# Mutating a minibinder against the repressor YtrA

An arginine stands out from a helix of the target, with a hydrophobic isoleucine right beside it. The target is YtrA, a helix-turn-helix transcriptional repressor from Thermotogota, and the binder facing this site is a 67-residue minibinder with three helices.

Target sequence: MWLDIDMRSPVPIYDQIKRGVREEIIKGKLKEGDTLPSIREMASQIRVNPNTVARAYRELEMEGTIMARQGLGYIVVSDGEKVRDSMFDTLSEELKEPILRLKKSGISLDKLLEVIENIWKYQS

Starting binder sequence: SAEDMGYSEEEVVELARNFGEDMAYDIVVLEYEEENGLDALDPDDPEEQRRFARFEEQFDRIMREAQ

Predicted starting complex, target first:
Amino acid sequence: MWLDIDMRSPVPIYDQIKRGVREEIIKGKLKEGDTLPSIREMASQIRVNPNTVARAYRELEMEGTIMARQGLGYIVVSDGEKVRDSMFDTLSEELKEPILRLKKSGISLDKLLEVIENIWKYQS
Amino acid sequence: SAEDMGYSEEEVVELARNFGEDMAYDIVVLEYEEENGLDALDPDDPEEQRRFARFEEQFDRIMREAQ
């Protein structure tokens, strides 16, 4: 299956499912109008409980990435550019707290930028 | 209630006849979440997991009896 779930990760499994679906949309492997597997089909493929998949799908629907269409299943209603932009907005907001903690500790902006540059260039 | 699917047994059978069992399951799970909130799908809450397991057992019983 195209989703990789890491049971050892501190990231909740439903968040990993959401990230995987978003990544497939960003890569263009899932396109607007495509259907996702049913809840039970996905749960079977990645070997997780159906309620975990249901939660992931519901959260993707609430953010506007997919839509439940009676008779058609869950359909992708976003595209890679919109998903990427939404992800940037969300992660940028989440970065505020740790950045402000570092600022309060006395870390210079130059030092923080150096850390960011090393992560960007040398880690995957 | 937590075990209330929001559909009668006859309606669930009709959904499965019209759309297939997997789609019928997706439809009634969506209603279960709308009735009980997103927290009803919390995989880390043992009570919610038990409620969801009873909901699934009810769905599967209905499908078996409709065969």
């Amino acid at each position: 299956m195209w989703l990789d779930i890491d049971m050892r990760s501190p990231v909740p499994i439903y968040d990993q499912i959401k990230r995987g679906v978003r990544e497939e949309i960003i890569k263009g492997k899932l396109k607007e109008g495509d259907t996702l597997p049913s809840i039970r089909e996905m749960a079977s493929q990645i070997r997780v409980n159906p309620n975990t998949v249901a939660r992931a799908y519901r959260e993707l629907e609430m953010e506007g990435t997919i839509m439940a269409r009676q008779g058609l299943g869950y359909i992708v209603v976003s595209d890679g550019e919109k998903v990427r932009d939404s992800m940037f907005d969300t992660l940028s907001e989440e970065l505020k707290e740790p950045i402000l903690r570092l600022k309060k500790s006395g870390i210079s902006l130059d030092k923080l930028l150096e850390v960011i540059e090393n992560i960007w260039k040398y880690q995957s | 209630s937590a075990e209330d699917m929001g559909y009668s047994e006859e309606e669930v059978v009709e959904l499965a006849r019209n759309f297939g069992e997997d789609m019928a399951y997706d439809i009634v799970v969506l209603e279960y979440e709308e009735e009980n909130g997103l927290d009803a799908l919390d995989p880390d809450d043992p009570e919610e997991q038990r409620r969801f397991a009873r909901f699934e057992e009810q769905f599967d019983r209905i499908m078996r009896e409709a065969q």

Every structure here, and every gain, loss or tie in binding, is a computational estimate and not a measurement. Each candidate mutates the baseline, meaning the best design so far, and is compared with it. Target residues are always introduced as the target's, and all others belong to the binder.

Candidate 1. The mutations are I27→L, P43→V and F52→Y. I27 rests against target Q70, the loop residue P43 grazes target Y14, N51, T52 and R55, and F52 covers target P50 and N51. The computed verdict is reduced binding, so the starting design remains the baseline. No reliable bound structure emerges. Losing proline may loosen the loop, but the mutations cannot be judged separately.

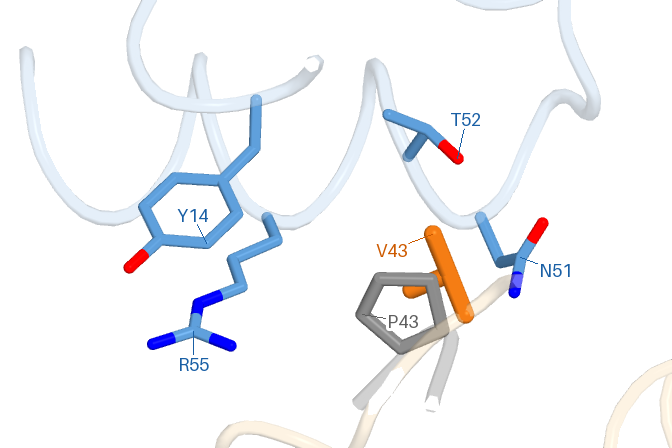
P43→V, with the old side chain in gray, the new one in orange, and target Y14, N51, T52 and R55 in blue. Each close-up shows one of several predicted models, with close polar atoms joined by dashes; the text follows the consensus of the predictions, so the two can differ.

Candidate 2. This one combines D26→E, E33→N, L38→V and E56→Q. D26 hydrogen-bonds to the backbone of target I39, L38 touches target R58, and E33 and E56 form salt bridges with target R58 and R40, respectively. Against the target, the prediction is a large regression from the baseline. The binder cannot be placed with confidence, perhaps because several polar contacts are disturbed at once.

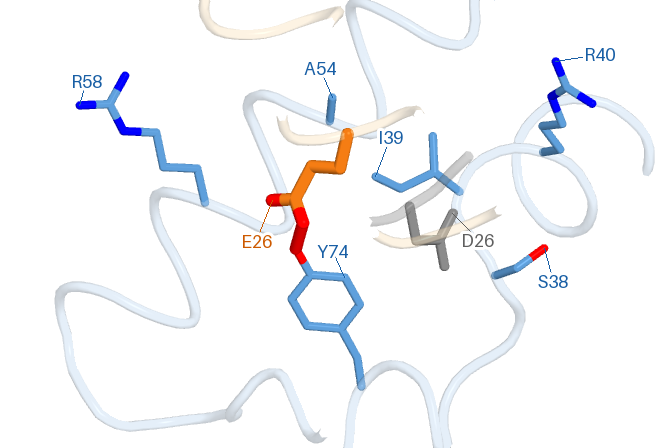
D26→E near target S38, I39 and R40.

Candidate 3. Next come D22→K, M23→E, L41→A and E48→V. In helix 2, D22 meets target S38 and M23 lies along target G71, L72 and G73. L41 touches target A54 and R55, while E48 has no steady partner. Adding these mutations should make binding tighter, and they enter the baseline. K22 forms a salt bridge with target E41, E23 hydrogen-bonds to the backbone of target G71, and the A41 backbone bonds to target R55. V48 only brushes target N51, and L30 gains contact with target I39, A54 and R58. Polar pairing may suit these exposed edges better than the packing it replaces.

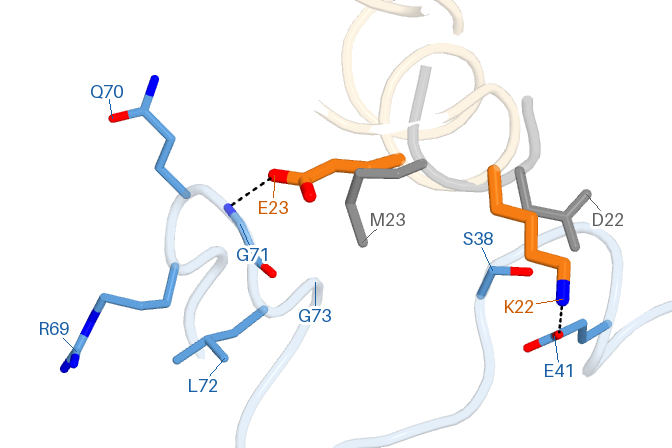
M23→E and D22→K with target S38, E41, Q70 and G71.

Candidate 4. E56→A removes a helix 3 carboxylate that pairs with target R40. The variant's predicted affinity falls far below the baseline's, and its position on the target becomes uncertain. Since nothing else is mutated, the salt bridge probably serves as an anchor.

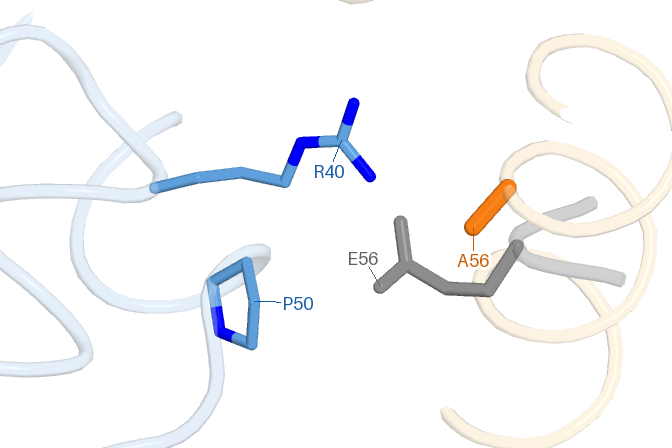
E56→A beside target R40 and P50.

Candidate 5. E21→Y puts an aromatic ring at a helix 2 position that only skims target R40. In summary, the prediction is a large setback, with no dependable model of the complex. So faint a contact does not explain this, though negative charge near the arginine may help.

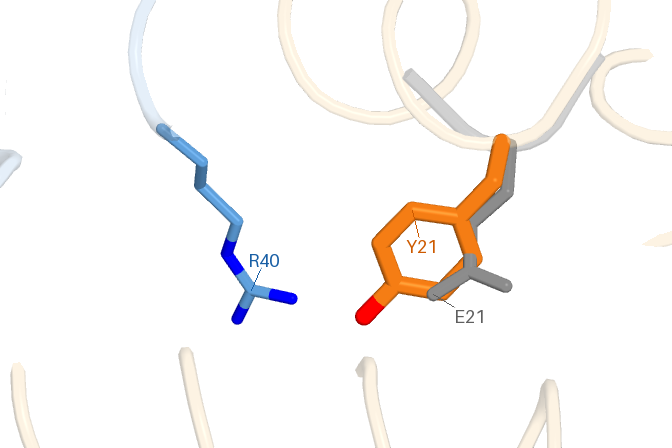
E21→Y, laid onto the earlier design's pose, near target R40.

Candidate 6. D26→E, now alone, lengthens the acid that nestles against target S38 and bonds to the backbone of target I39. The modelled verdict is greatly reduced binding, and no convincing pose is found. The charge is unchanged, so reach is the likely problem: an extra methylene could carry the carboxylate past the backbone amide.

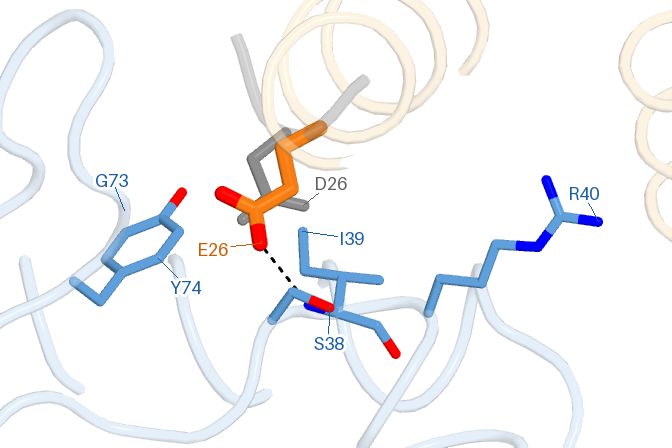
D26→E among target S38, I39, R40 and Y74.

Candidate 7. Y25→F takes the hydroxyl off a helix 2 ring lying against target I39 and R40. This registers as a predicted improvement and becomes the baseline. F25 keeps only target R40, D26 gains target Y74, P43 gains target N51, and L30 loses its packing. These mixed shifts offer no clear reason for the gain.

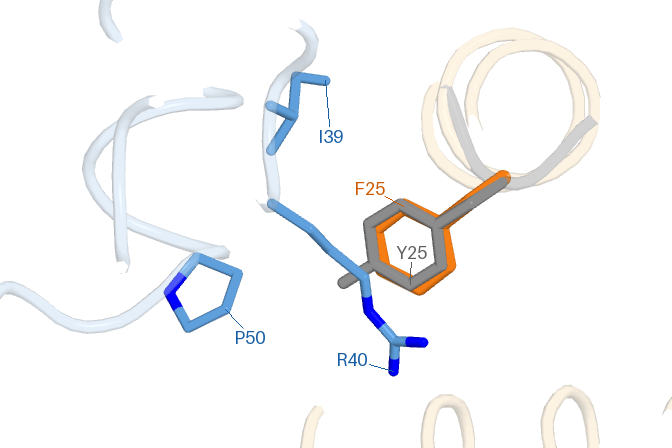
Y25→F next to target I39, R40 and P50.

Candidate 8. F25→Y restores the hydroxyl beside target R40, together with L30→M and E33→L. Both of the latter positions engage target R58, L30 through a backbone hydrogen bond and E33 through a salt bridge. These mutations should make binding much tighter, and all are carried forward. M30 settles among target A54, Y57, R58 and Y74, Y25 regains target I39, and the A40 backbone bonds to target R55. L33 scarcely reaches target A54. Flexible methionine filling a partly aromatic patch is a plausible cause, although it is not tested alone.

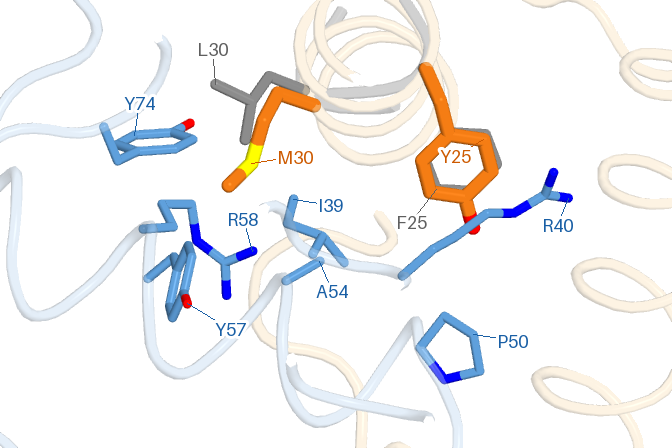
L30→M and F25→Y with target I39, R40, A54, Y57, R58 and Y74.

Candidate 9. N18→R and F19→L alter helix 1, and D39→A alters the loop. N18 has no lasting contact, F19 leans on target Q70, and D39 on target R58. The computed summary is a neutral change, so the baseline stays. R18 hydrogen-bonds to target Q70, L19 and A39 keep the old partners, and M30 loses target Y74. These positions may be tolerant, or small effects may cancel.

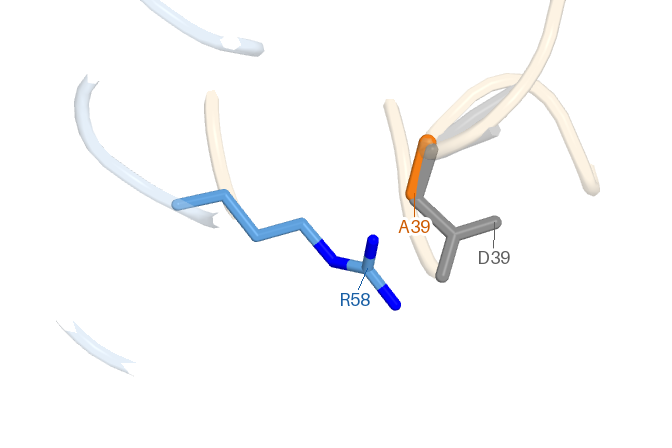
D39→A beside target R58.

Candidate 10. The set is K22→M, Y25→W, A40→V and P43→H. K22 pairs with target E41, Y25 covers target I39 and R40, A40 bonds to target R55, and P43 sits against target T52 and R55. The predicted verdict is sharply reduced binding, with no trustworthy placement. The lost charge pair or the added bulk could be responsible.

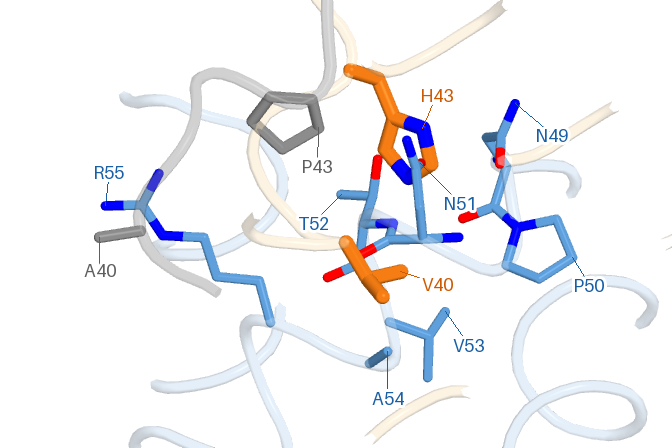
P43→H and A40→V, overlaid on the earlier pose, near target N51, T52 and R55.

Candidate 11. D26→R reverses the charge of the residue tucked against target S38, I39 and Y74. The modelled result is a severe regression from the baseline. R26 lies against target A68 and Y74, and the hydrogen bond to target I39 is gone, as is that from A40 to target R55. An exposed backbone amide likely needs an acceptor, which the arginine side chain cannot supply.

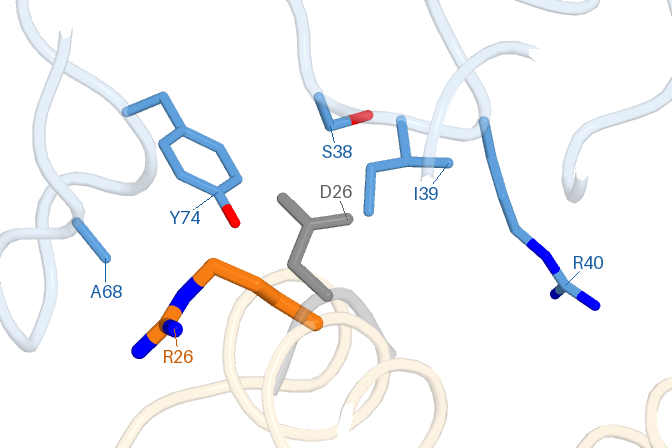
D26→R with target S38, I39, A68 and Y74.

Candidate 12. Y25→F returns, alongside D39→A and D44→E. Y25 contacts target I39 and R40, D39 contacts target R58, and D44 has no regular partner. Adding these should leave binding about the same, and none is kept. E44 hydrogen-bonds to target T52 and A39 holds its contact, but F25 lets go of target I39 and D26 of target Y74. The earlier benefit of phenylalanine may depend on its neighbors.

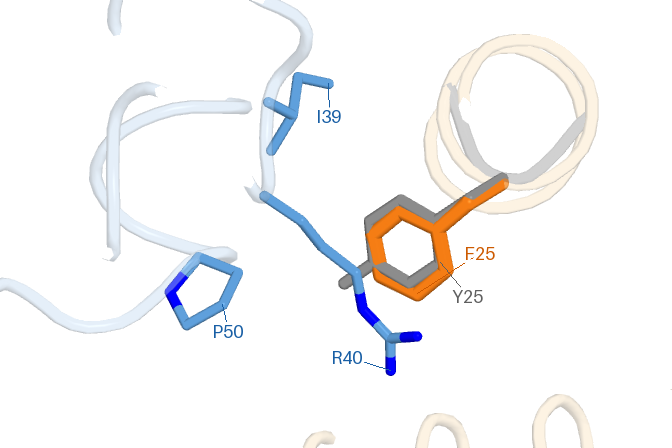
Y25→F facing target I39, R40 and P50.

Candidate 13. D26→E is joined by A40→E, D42→N and F52→H. D26 bonds to target I39, A40 bonds to target R55, which D42 also grazes, and F52 covers target P50 and N51. Computed affinity drops steeply relative to the baseline, and the binding mode is unresolved. D26→E could be enough to explain this, given candidate 6.

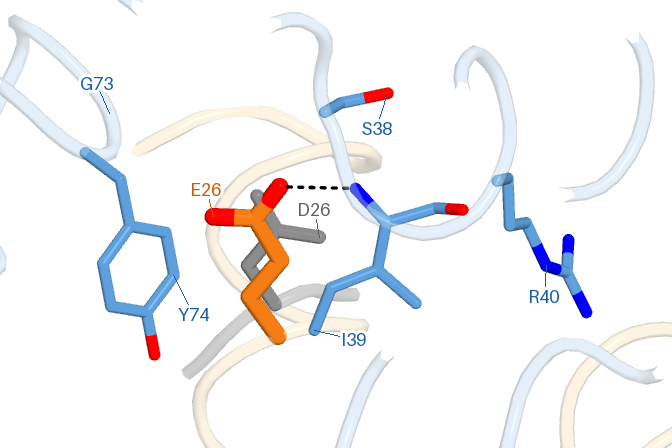
D26→E alongside target S38, I39, G73 and Y74.

Candidate 14. Here the mutations are E21→I, L33→Q, D42→S and F52→L. E21, L33 and D42 lightly touch target R40, A54 and R55, respectively, while F52 rests on target P50 and N51. The predicted summary is a major setback, without a credible pose. Losing the ring, or the acids near the target's arginines, may contribute.

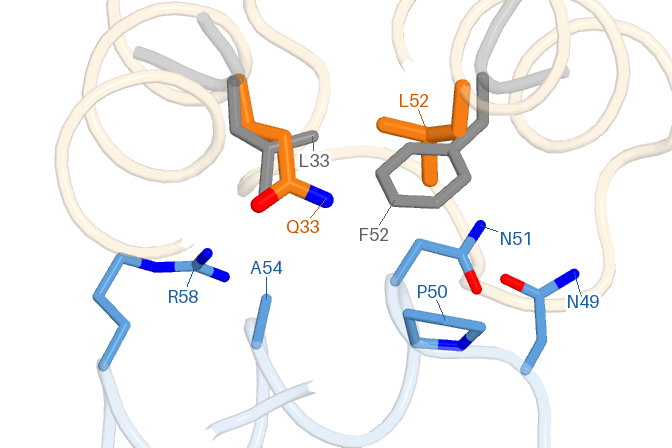
F52→L and L33→Q, placed on the earlier pose, with target P50, N51 and A54.

Candidate 15. Y25→L swaps the ring over target I39 and R40 for a branched aliphatic chain. The computed verdict is much weaker binding. L25 still touches target R40, and V29 picks up target I39. Phenylalanine also gives up target I39 without such a penalty, so what probably matters is a flat aromatic face against the arginine.

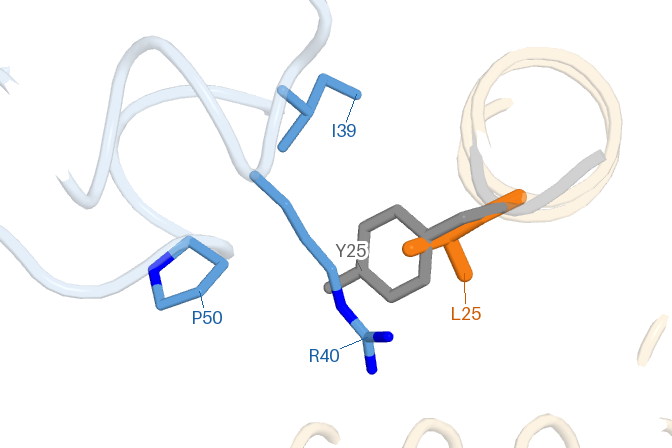
Y25→L near target I39, R40 and P50.

Candidate 16. E21→Q, D26→Y and E56→Y each remove an acid. E21 skims target R40, D26 bonds to target I39, and E56 pairs with target R40. The prediction is a deep regression from the baseline, and no well-defined complex results. This fits the losses seen when each position is mutated alone.

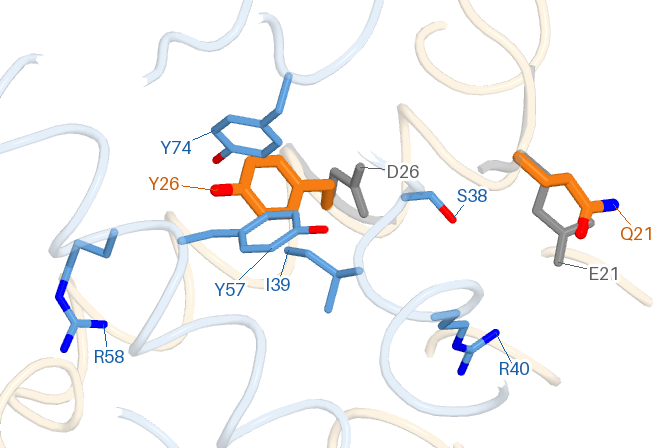
D26→Y and E21→Q, superimposed on the earlier pose, with target S38, I39, R40 and Y74.

Candidate 17. F19→A, D39→S and F52→I shrink the residues facing target Q70, target R58, and target P50 and N51, in that order. Together they should make binding far weaker. A19 loses steady contact and S39 leaves target R58, while I52 keeps its partners. Y25, D26 and A40 also lose contacts as others appear, suggesting that the binder shifts to a poorer fit.

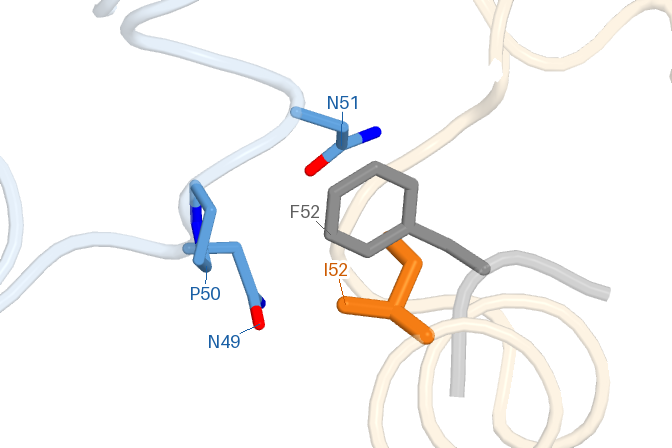
F52→I against target N49, P50 and N51.

Candidate 18. This candidate carries F19→M, E21→Q and D60→L. F19 touches target Q70, and D60 forms a salt bridge with target R40, which E21 brushes. Its modelled affinity is greatly decreased from the baseline, and its contacts cannot be assigned reliably. Stripping negative charge from around the arginine is a likely cause.

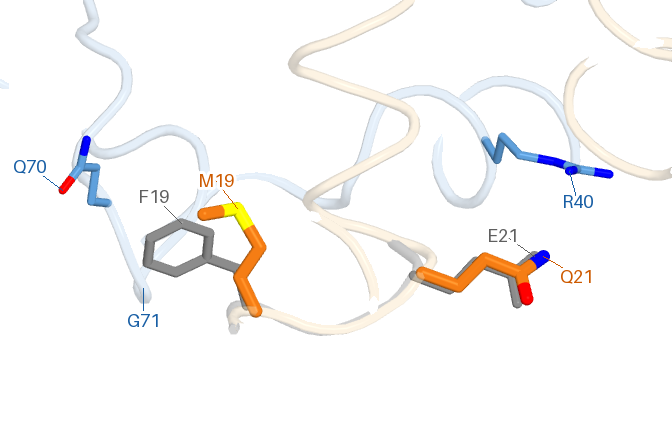
F19→M and E21→Q with target R40, Q70 and G71.

Candidate 19. Y25→D, F59→D and D60→Q all surround target R40, which Y25 lies against, F59 grazes and D60 pairs with. The computed summary is a large setback, with no settled pose. The new acids apparently cannot replace the rings and the original salt bridge, suggesting that placement matters more than net charge.

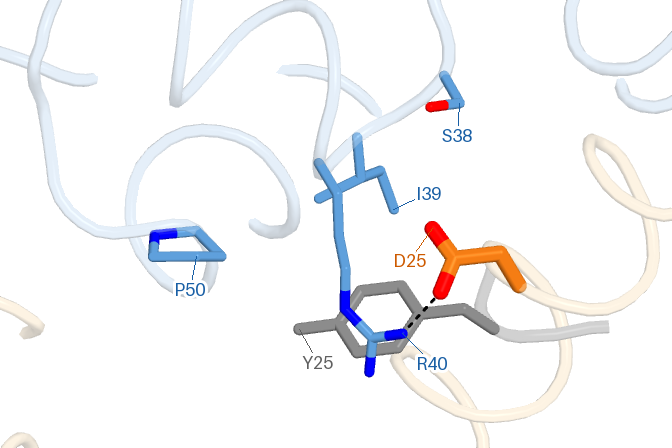
Y25→D beside target S38, I39, R40 and P50.

The best design overall is candidate 8, predicted to bind far better than the start, with a confidently modelled interface. It carries D22→K, M23→E, L30→M, E33→L, L41→A and E48→V, with position 25 back at tyrosine.

Final binder sequence: SAEDMGYSEEEVVELARNFGEKEAYDIVVMEYLEENGLDAADPDDPEVQRRFARFEEQFDRIMREAQ

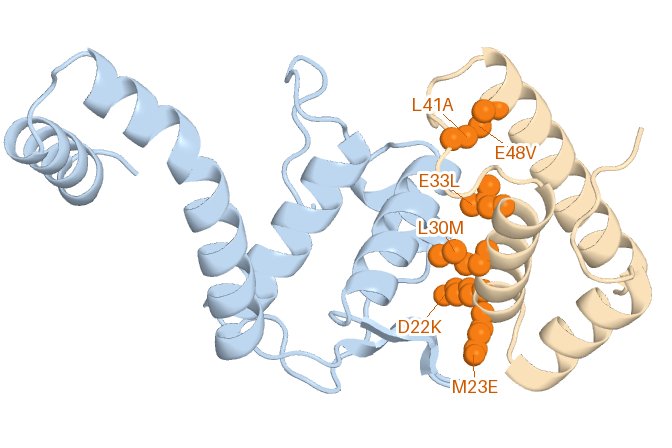
The final complex, with the target in pale blue, the binder in pale orange, and side chains that differ from the start as orange spheres.

The predictions favor a binder built around target I39 and R40. Single mutations give the firmest support: a short aspartate at 26 for the backbone of target I39, a tyrosine or phenylalanine at 25 against target R40, and a glutamate at 56 to pair with that arginine. E21 also appears worth keeping, despite its light contact.

Grouped mutations suggest the rest. They favor an acid at 60, a flexible hydrophobic chain at 30 for the patch around target Y57 and Y74, a positive charge at 22 for target E41, and an acceptor at 23 for target G71. They also support alanines at 40 and 41, whose backbones meet target R55, and phenylalanine at 52 over target P50 and N51. The predictions argue against lengthening D26 or reversing its charge, giving up the ring at 25, and neutralizing the acids around target R40.